A helical minibinder against holo-[acyl-carrier-protein] synthase

The starting design is a 75-residue minibinder that lays three helices against the β-strands of holo-[acyl-carrier-protein] synthase from Actinomycetota.

Target sequence: MIGIGIDLVDVDRFRNSLLRTPKLKERLFCPEEQKYAELQSDPTERYAARFAAKEAVLKALGLGLGSISFHDIEVVHGVSGEPSLRLHHKAIEIASEAGVEKWLLTLTHTQRTAAAVAVAL

Starting binder sequence: SAAEEDERLGRRVARGLRRVYRLLDEARARGDDEAAREIERELAEVKRNSPAMLRRLAKTQRDPELKAVFLRVLS

Backbone model:
């Protein structure tokens, strides 16, 4: 095991952050993540889950907030809807240098809470 | 309902945390002190940052094994 991160996000609090800072959405989320979230009439749960996953990955890599772009940590979905991670640029370089061969991702959300557990193996 | 959703989310979070504890136990068994300390640090951070959420999720769990996982993090 290379690292581990766990993050829990209050959905209503996250909704307020997006409303107060209109450009935050573009700063935190890749275009495909935004496309997936906006399929919902209220996309906030999906955004909060992606934010929790990105925070969990940063923790697993030992990185602080702002050390890399959140676009470098992308949550993707397979055909059956299973979530997984795609790392880019600096994030994939750091993970490779640390010896990460795969990720285990638990990702879940409700109207109130989003949660992520990321394990770097 | 909100309680039913918290119970469902809590089951998934508890199963993820149980996997984390399995990794901690394995790290300790092989003498990997660096991995064990990192896992312990992360569990402590989750407890520090989200204690009310952890308590709320624990309260909704009907499975005593999954509830025990939350209680272990909170201890």
């Amino acid at each position: 095991m290379i690292g581990i991160g766990i993050d829990l996000v209050d959905v209503d609090r996250f909704r307020n952050s997006l409303l107060r800072t209109p450009k935050l959405k573009e700063r935190l989320f890749c275009p495909e993540e935004q496309k997936y979230a906006e399929l919902q009439s209220d996309p906030t749960e999906r955004y909060a889950a992606r934010f929790a996953a990105k925070e969990a990955v940063l923790k697993a890599l030992g990185l602080g907030l702002g050390s890399i772009s959140f676009h470098d940590i992308e949550v993707v979905h397979g055909v059956s809807g299973e979530p997984s991670l795609r790392l880019h640029h600096k994030a994939i370089e750091i993970a490779s240098e640390a010896g990460v061969e795969k990720w285990l991702l638990t990702l879940t959300h409700t109207q109130r809470t989003a949660a992520a557990v990321a394990v770097a193996l | 309902s909100a309680a039913e959703e918290d119970e469902r989310l809590g089951r998934r979070v508890a199963r993820g945390l149980r996997r984390v504890y399995r990794l901690l136990d394995e790290a300790r068994a092989r003498g990997d002190d660096e991995a064990a300390r990192e896992i312990e640090r992360e569990l402590a951070e989750v407890k520090r940052n989200s204690p009310a959420m952890l308590r709320r999720l624990a309260k909704t769990q009907r499975d005593p094994e999954l509830k025990a996982v939350f209680l272990r993090v909170l201890s």

Helix 1 runs from the target's polar stretch at Thr108 to Thr113 toward its hydrophobic Ile4 and Ile6. Helix 2 follows those isoleucines and reaches target Lys59, while the next loop and helix 3 cover target Leu8. All structures and effects on binding are computed rather than measured, so each ranking is a prediction. Every mutant is made from, and compared with, the best design so far, called the template.

The first mutant has aspartate in place of Glu5, which rests on target Thr110, and alanine in place of Gly16, which grazes target Thr106 and Val117. It ranks far higher and becomes the template. Asp5 keeps its contact, Ala16 settles against both target neighbours, and binder Val46 gains target Leu8. The added methyl plausibly fills a gap and steadies helix 1, though neither edit is tested alone.

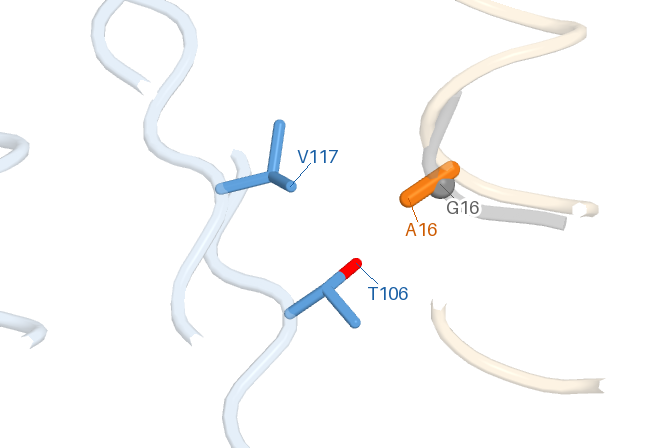
Alanine in place of Gly16 beside target Thr106 and Val117, with the old residue gray, the new orange and the target blue. Only one of the repeated predictions is pictured each time, with dashes for its possible hydrogen bonds; the text counts only contacts that most of the models share.

Next, proline replaces Arg12, which touches target Thr108 and hydrogen-bonds to the backbone of target Leu107, and alanine replaces Thr60, which has no lasting contact. The result ranks far lower. Pro12 lacks the hydrogen bond, the binder shifts, and its Asp6 loses a salt bridge to target Arg112. Distortion of helix 1 by proline is the likely cause.

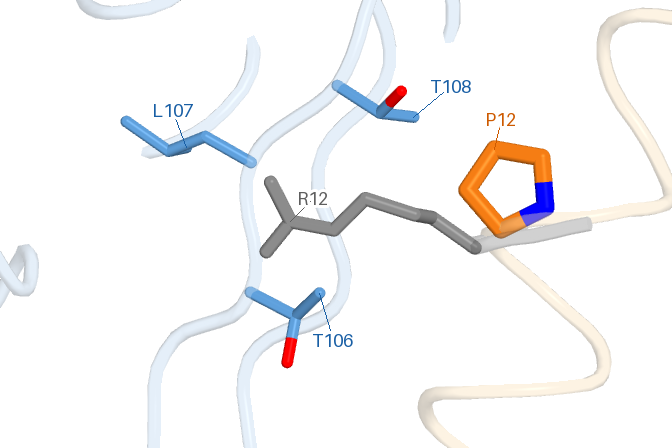
Proline in place of Arg12, near target Thr106, Leu107 and Thr108.

Tyrosines replace Val20, which lies on target Ile4, and the unengaged Arg41, while isoleucine replaces Glu45, the salt-bridge partner of target Lys59. This mutant ranks far lower, with no reliable placement on the target. Crowding at position 20 and the lost charge are both possible reasons.

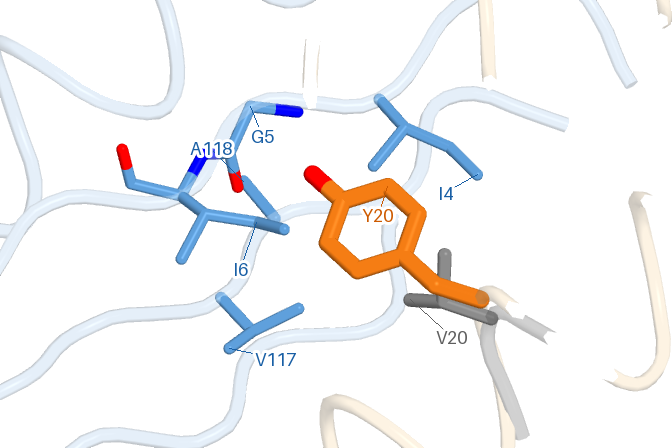
Tyrosine in place of Val20, overlaid on the template's pose near target Ile4, Ile6 and Val117.

Isoleucine takes the place of Leu9, which contacts target Thr108, His109, Thr110 and Thr113. Arginine also replaces Glu38, which skims the target's N-terminus, and asparagine replaces Ser50, which sits on target Leu8. The combination ranks lower. Ile9 keeps the same partners and Arg38 hydrogen-bonds to the backbone of target Ile2, but binder Val46 and Leu54 lose target Leu8, perhaps because Asn50 disturbs the loop.

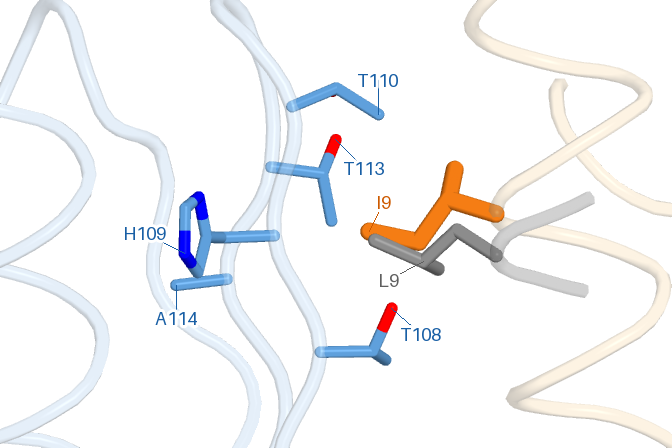
Isoleucine in place of Leu9, among target Thr108, His109, Thr110 and Thr113.

Glutamine in place of Arg8, which brushes target Thr108 to Thr110, comes with methionine in place of Ile39, which meets target Met1 and Ile4. The pair ranks far lower. Met39 retains both partners, Gln8 makes no lasting contact, and binder Val46 loses target Leu8. These small changes hardly explain the drop.

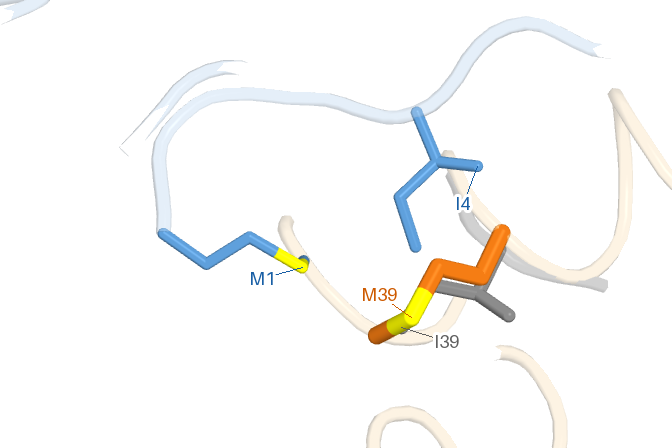
Methionine in place of Ile39, beside target Met1 and Ile4.

Methionine again replaces Ile39, now with histidine in place of Asp5, the neighbour of target Thr110. The rank is far lower, and no dependable pose emerges. Suspicion falls on the shared methionine, although it never appears alone.

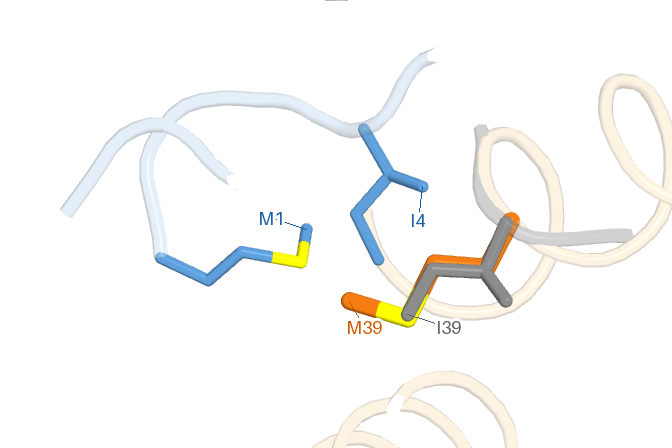
Methionine in place of Ile39, overlaid on the template's pose by target Met1 and Ile4.

A single edit puts phenylalanine in place of Leu43, which scarcely reaches target Ile6. It ranks higher and is carried forward. Phe43 packs against that isoleucine, suggesting that the larger ring closes a hydrophobic gap.

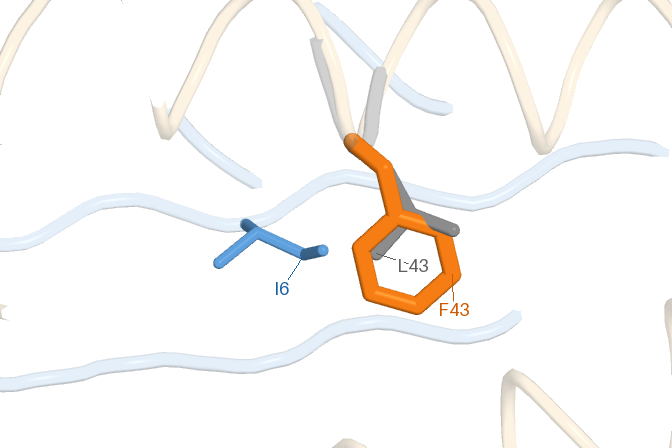
Phenylalanine in place of Leu43, beside target Ile6.

Isoleucine in place of Val20 adds one carbon to the contact with target Ile4. This mutant ranks far lower. Ile20 also reaches target Met1, while distant binder Met53 loses target Asp10. As with the earlier tyrosine, extra bulk here may unseat the binder.

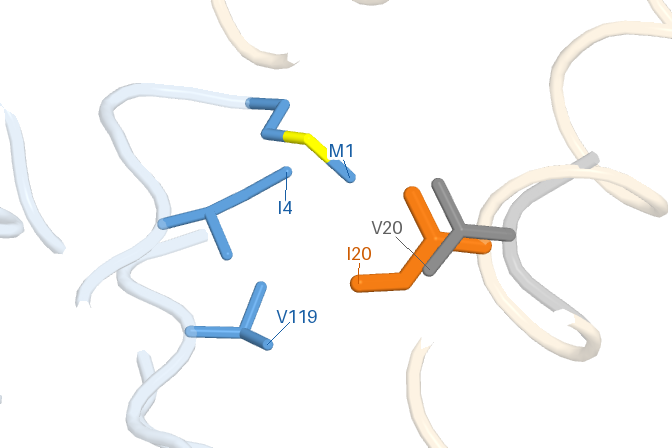
Isoleucine in place of Val20 near target Met1, Ile4 and Val119, with the old binder overlaid on the new pose.

Glutamate replaces Ala3 and aspartate replaces Glu7, neither of which steadily touches the target. The rank is essentially unchanged, and the template stays. The new residues are equally unengaged, which probably explains the tolerance.

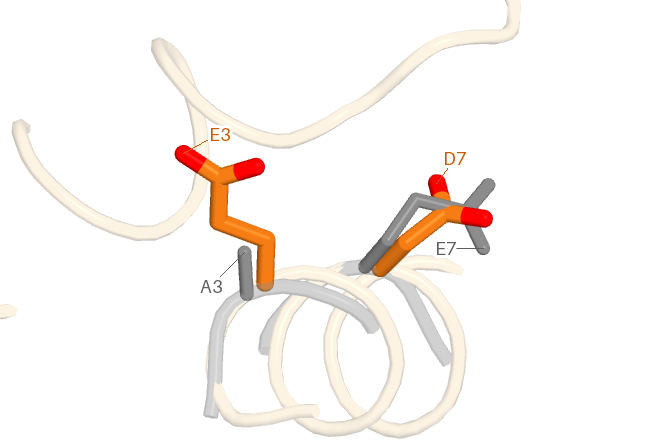
Glutamate in place of Ala3 and aspartate in place of Glu7, with no target residue near enough to draw.

Tyrosine goes in place of Leu9, against the target's threonine-rich stretch, and ranks far lower. Tyr9 keeps leucine's partners and adds a hydrogen bond to the backbone of target Ala115. Binder Val20 and Glu38 also gain contacts, but Asp5 and Ala16 lose theirs. The ring may lever part of helix 1 away.

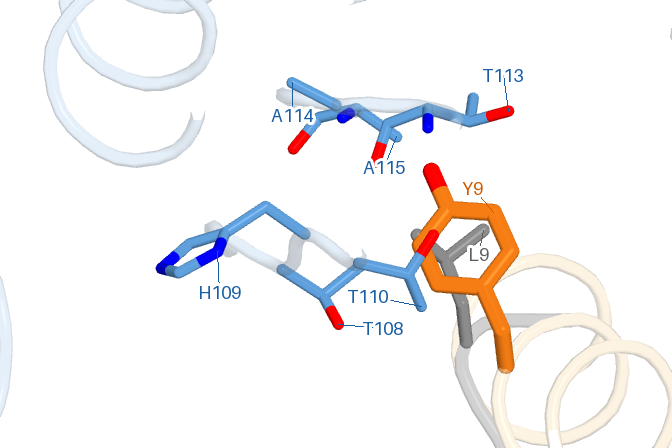
Tyrosine in place of Leu9, near target Thr108, Thr110, Thr113 and Ala115.

Histidine now replaces Leu9. Glutamine replaces Glu42, which lies along target Ile4 to Ile6 and Lys59 and hydrogen-bonds to the Ile6 backbone, and serine replaces Arg56, which contacts target Arg112 and Thr113. The mutant ranks about level with the template and is not kept. His9 hydrogen-bonds to target Thr108, His109 and Thr113, Gln42 holds only target Ile4, and Ser56 disengages. Gains and losses may cancel.

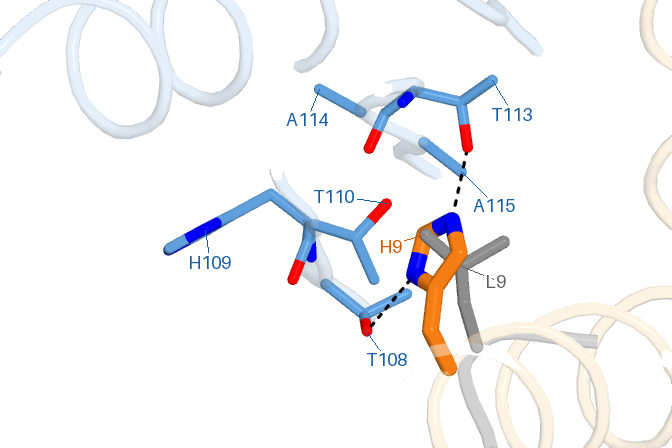
Histidine in place of Leu9, among target Thr108, His109, Thr110 and Thr113.

With methionine in place of Ser50, the loop residue on target Leu8, the design ranks far lower. Met50 extends to target Asp7, but binder Leu54 loses target Leu8. The loop seems to need a small residue that leaves its neighbours room.

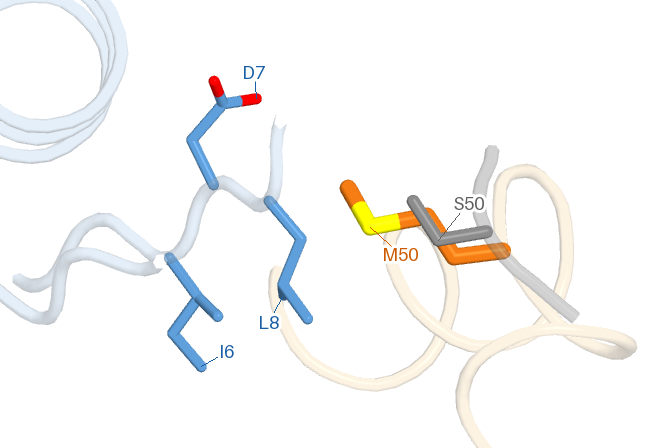
Methionine in place of Ser50, by target Ile6, Asp7 and Leu8.

Alanine replaces Glu42, the partner of the target's Ile6 backbone, and isoleucine replaces Met53, which covers target Leu8, Asp10 and Thr113. Together they rank far lower. Ala42 loses the hydrogen bond, Ile53 misses target Thr113, and binder Glu45 gives up its salt bridge. Either edit could contribute.

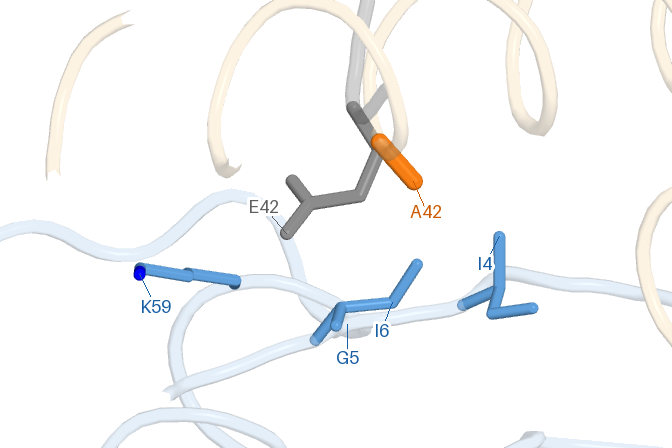
Alanine in place of Glu42, near target Ile4, Gly5, Ile6 and Lys59.

Alanine in place of Glu42 returns, with arginine in place of the lightly engaged Glu38 and valine in place of the unengaged Asn49. This set also ranks far lower. Arg38 bonds to the target's Ile2 backbone, but Ala42 hardly touches the strand and binder Glu45 again loses its salt bridge. The repetition implicates the shortened residue 42.

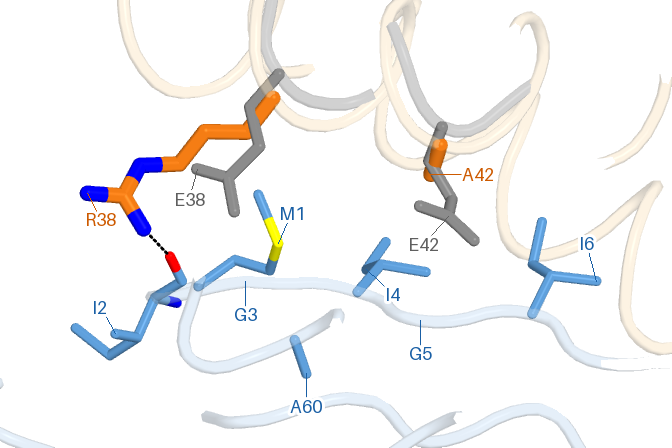
Alanine in place of Glu42 and arginine in place of Glu38, along target Met1 to Ile6.

Isoleucine replaces Leu9 on the target's threonines, aspartate replaces the unengaged Glu26, and arginine replaces Glu38 by the target's N-terminus. Ranking higher, this mutant becomes the template. Ile9 preserves leucine's contacts, Asp26 stays clear, and Arg38 adds its hydrogen bond to target Ile2. The contrast with the earlier Ile9 and Arg38 mutant points to Asn50 as a liability, though positions 26 and 43 also differ.

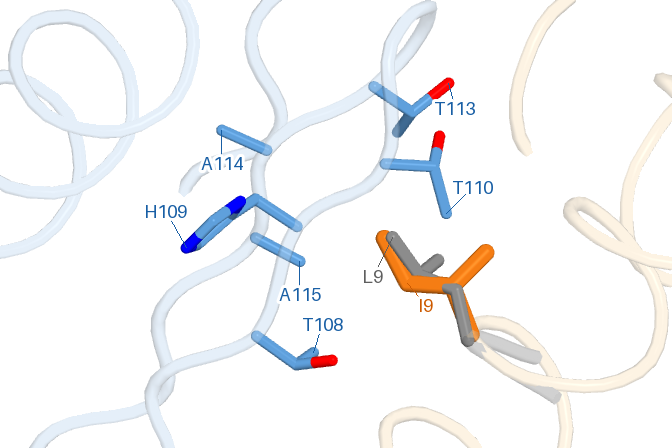
Isoleucine in place of Leu9, beside target Thr108 to Thr110 and Thr113 to Ala115.

Leucine returns in place of Ile9 on the same stretch, with asparagine in place of Ser50 over target Leu8. The design ranks far lower. Leu9 trades target His109 for Ala115, Asn50 leaves target Leu8, and binder Asp6 and Arg38 lose their polar links. This again fits a loop with little room, although the reversion may contribute.

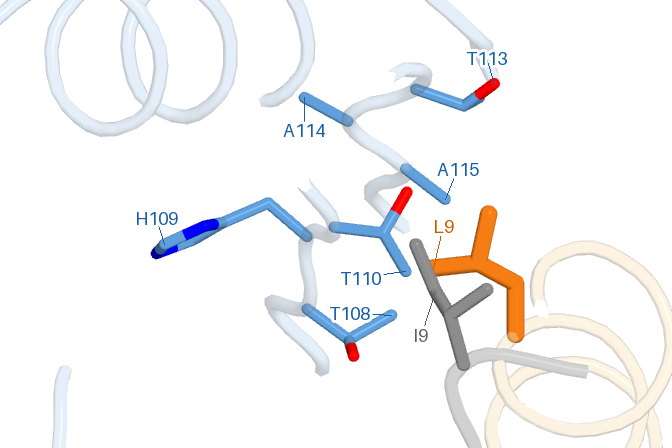
Leucine in place of Ile9, near target Thr108, His109, Thr110, Thr113 and Ala115.

The best design carries Asp5, Ile9, Ala16, Asp26, Arg38 and Phe43. It ranks far higher than the start, and its interface is predicted with confidence.

Final binder sequence: SAAEDDERIGRRVARALRRVYRLLDDARARGDDEAARRIEREFAEVKRNSPAMLRRLAKTQRDPELKAVFLRVLS

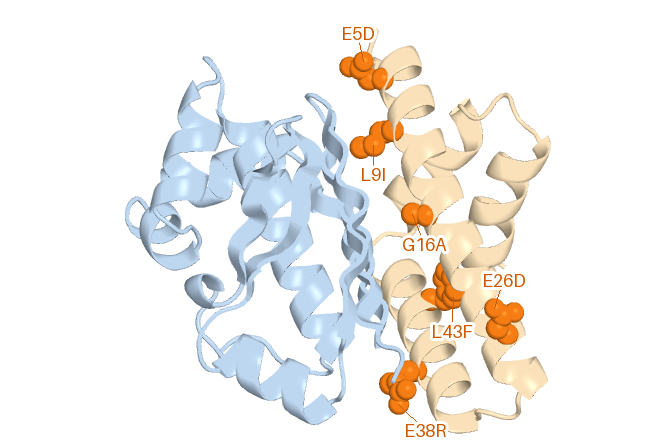
The final complex, with the target pale blue, the binder pale orange and side chains that differ from the start as orange spheres.

The predictions favor a closely fitted hydrophobic cover for the target's Ile4, Ile6 and Leu8, supplied by binder Leu17, Val20, Ile39, Phe43, Val46, Met53 and Leu54. Added bulk suits position 43, whereas small side chains suit Ala16, over target Thr106 and Val117, and Ser50 in the loop. Position 9 takes a medium-sized residue such as isoleucine or leucine, or possibly histidine. Around this core, the favored polar links run from binder Glu42 and Arg38 to the target's backbone and from binder Asp6 to target Arg112. The predictions argue against enlarging binder Val20 or Ser50 and against tyrosine at 9. With less certainty, because these came with other edits, they also disfavor proline at 12, methionine at 39 and alanine at 42.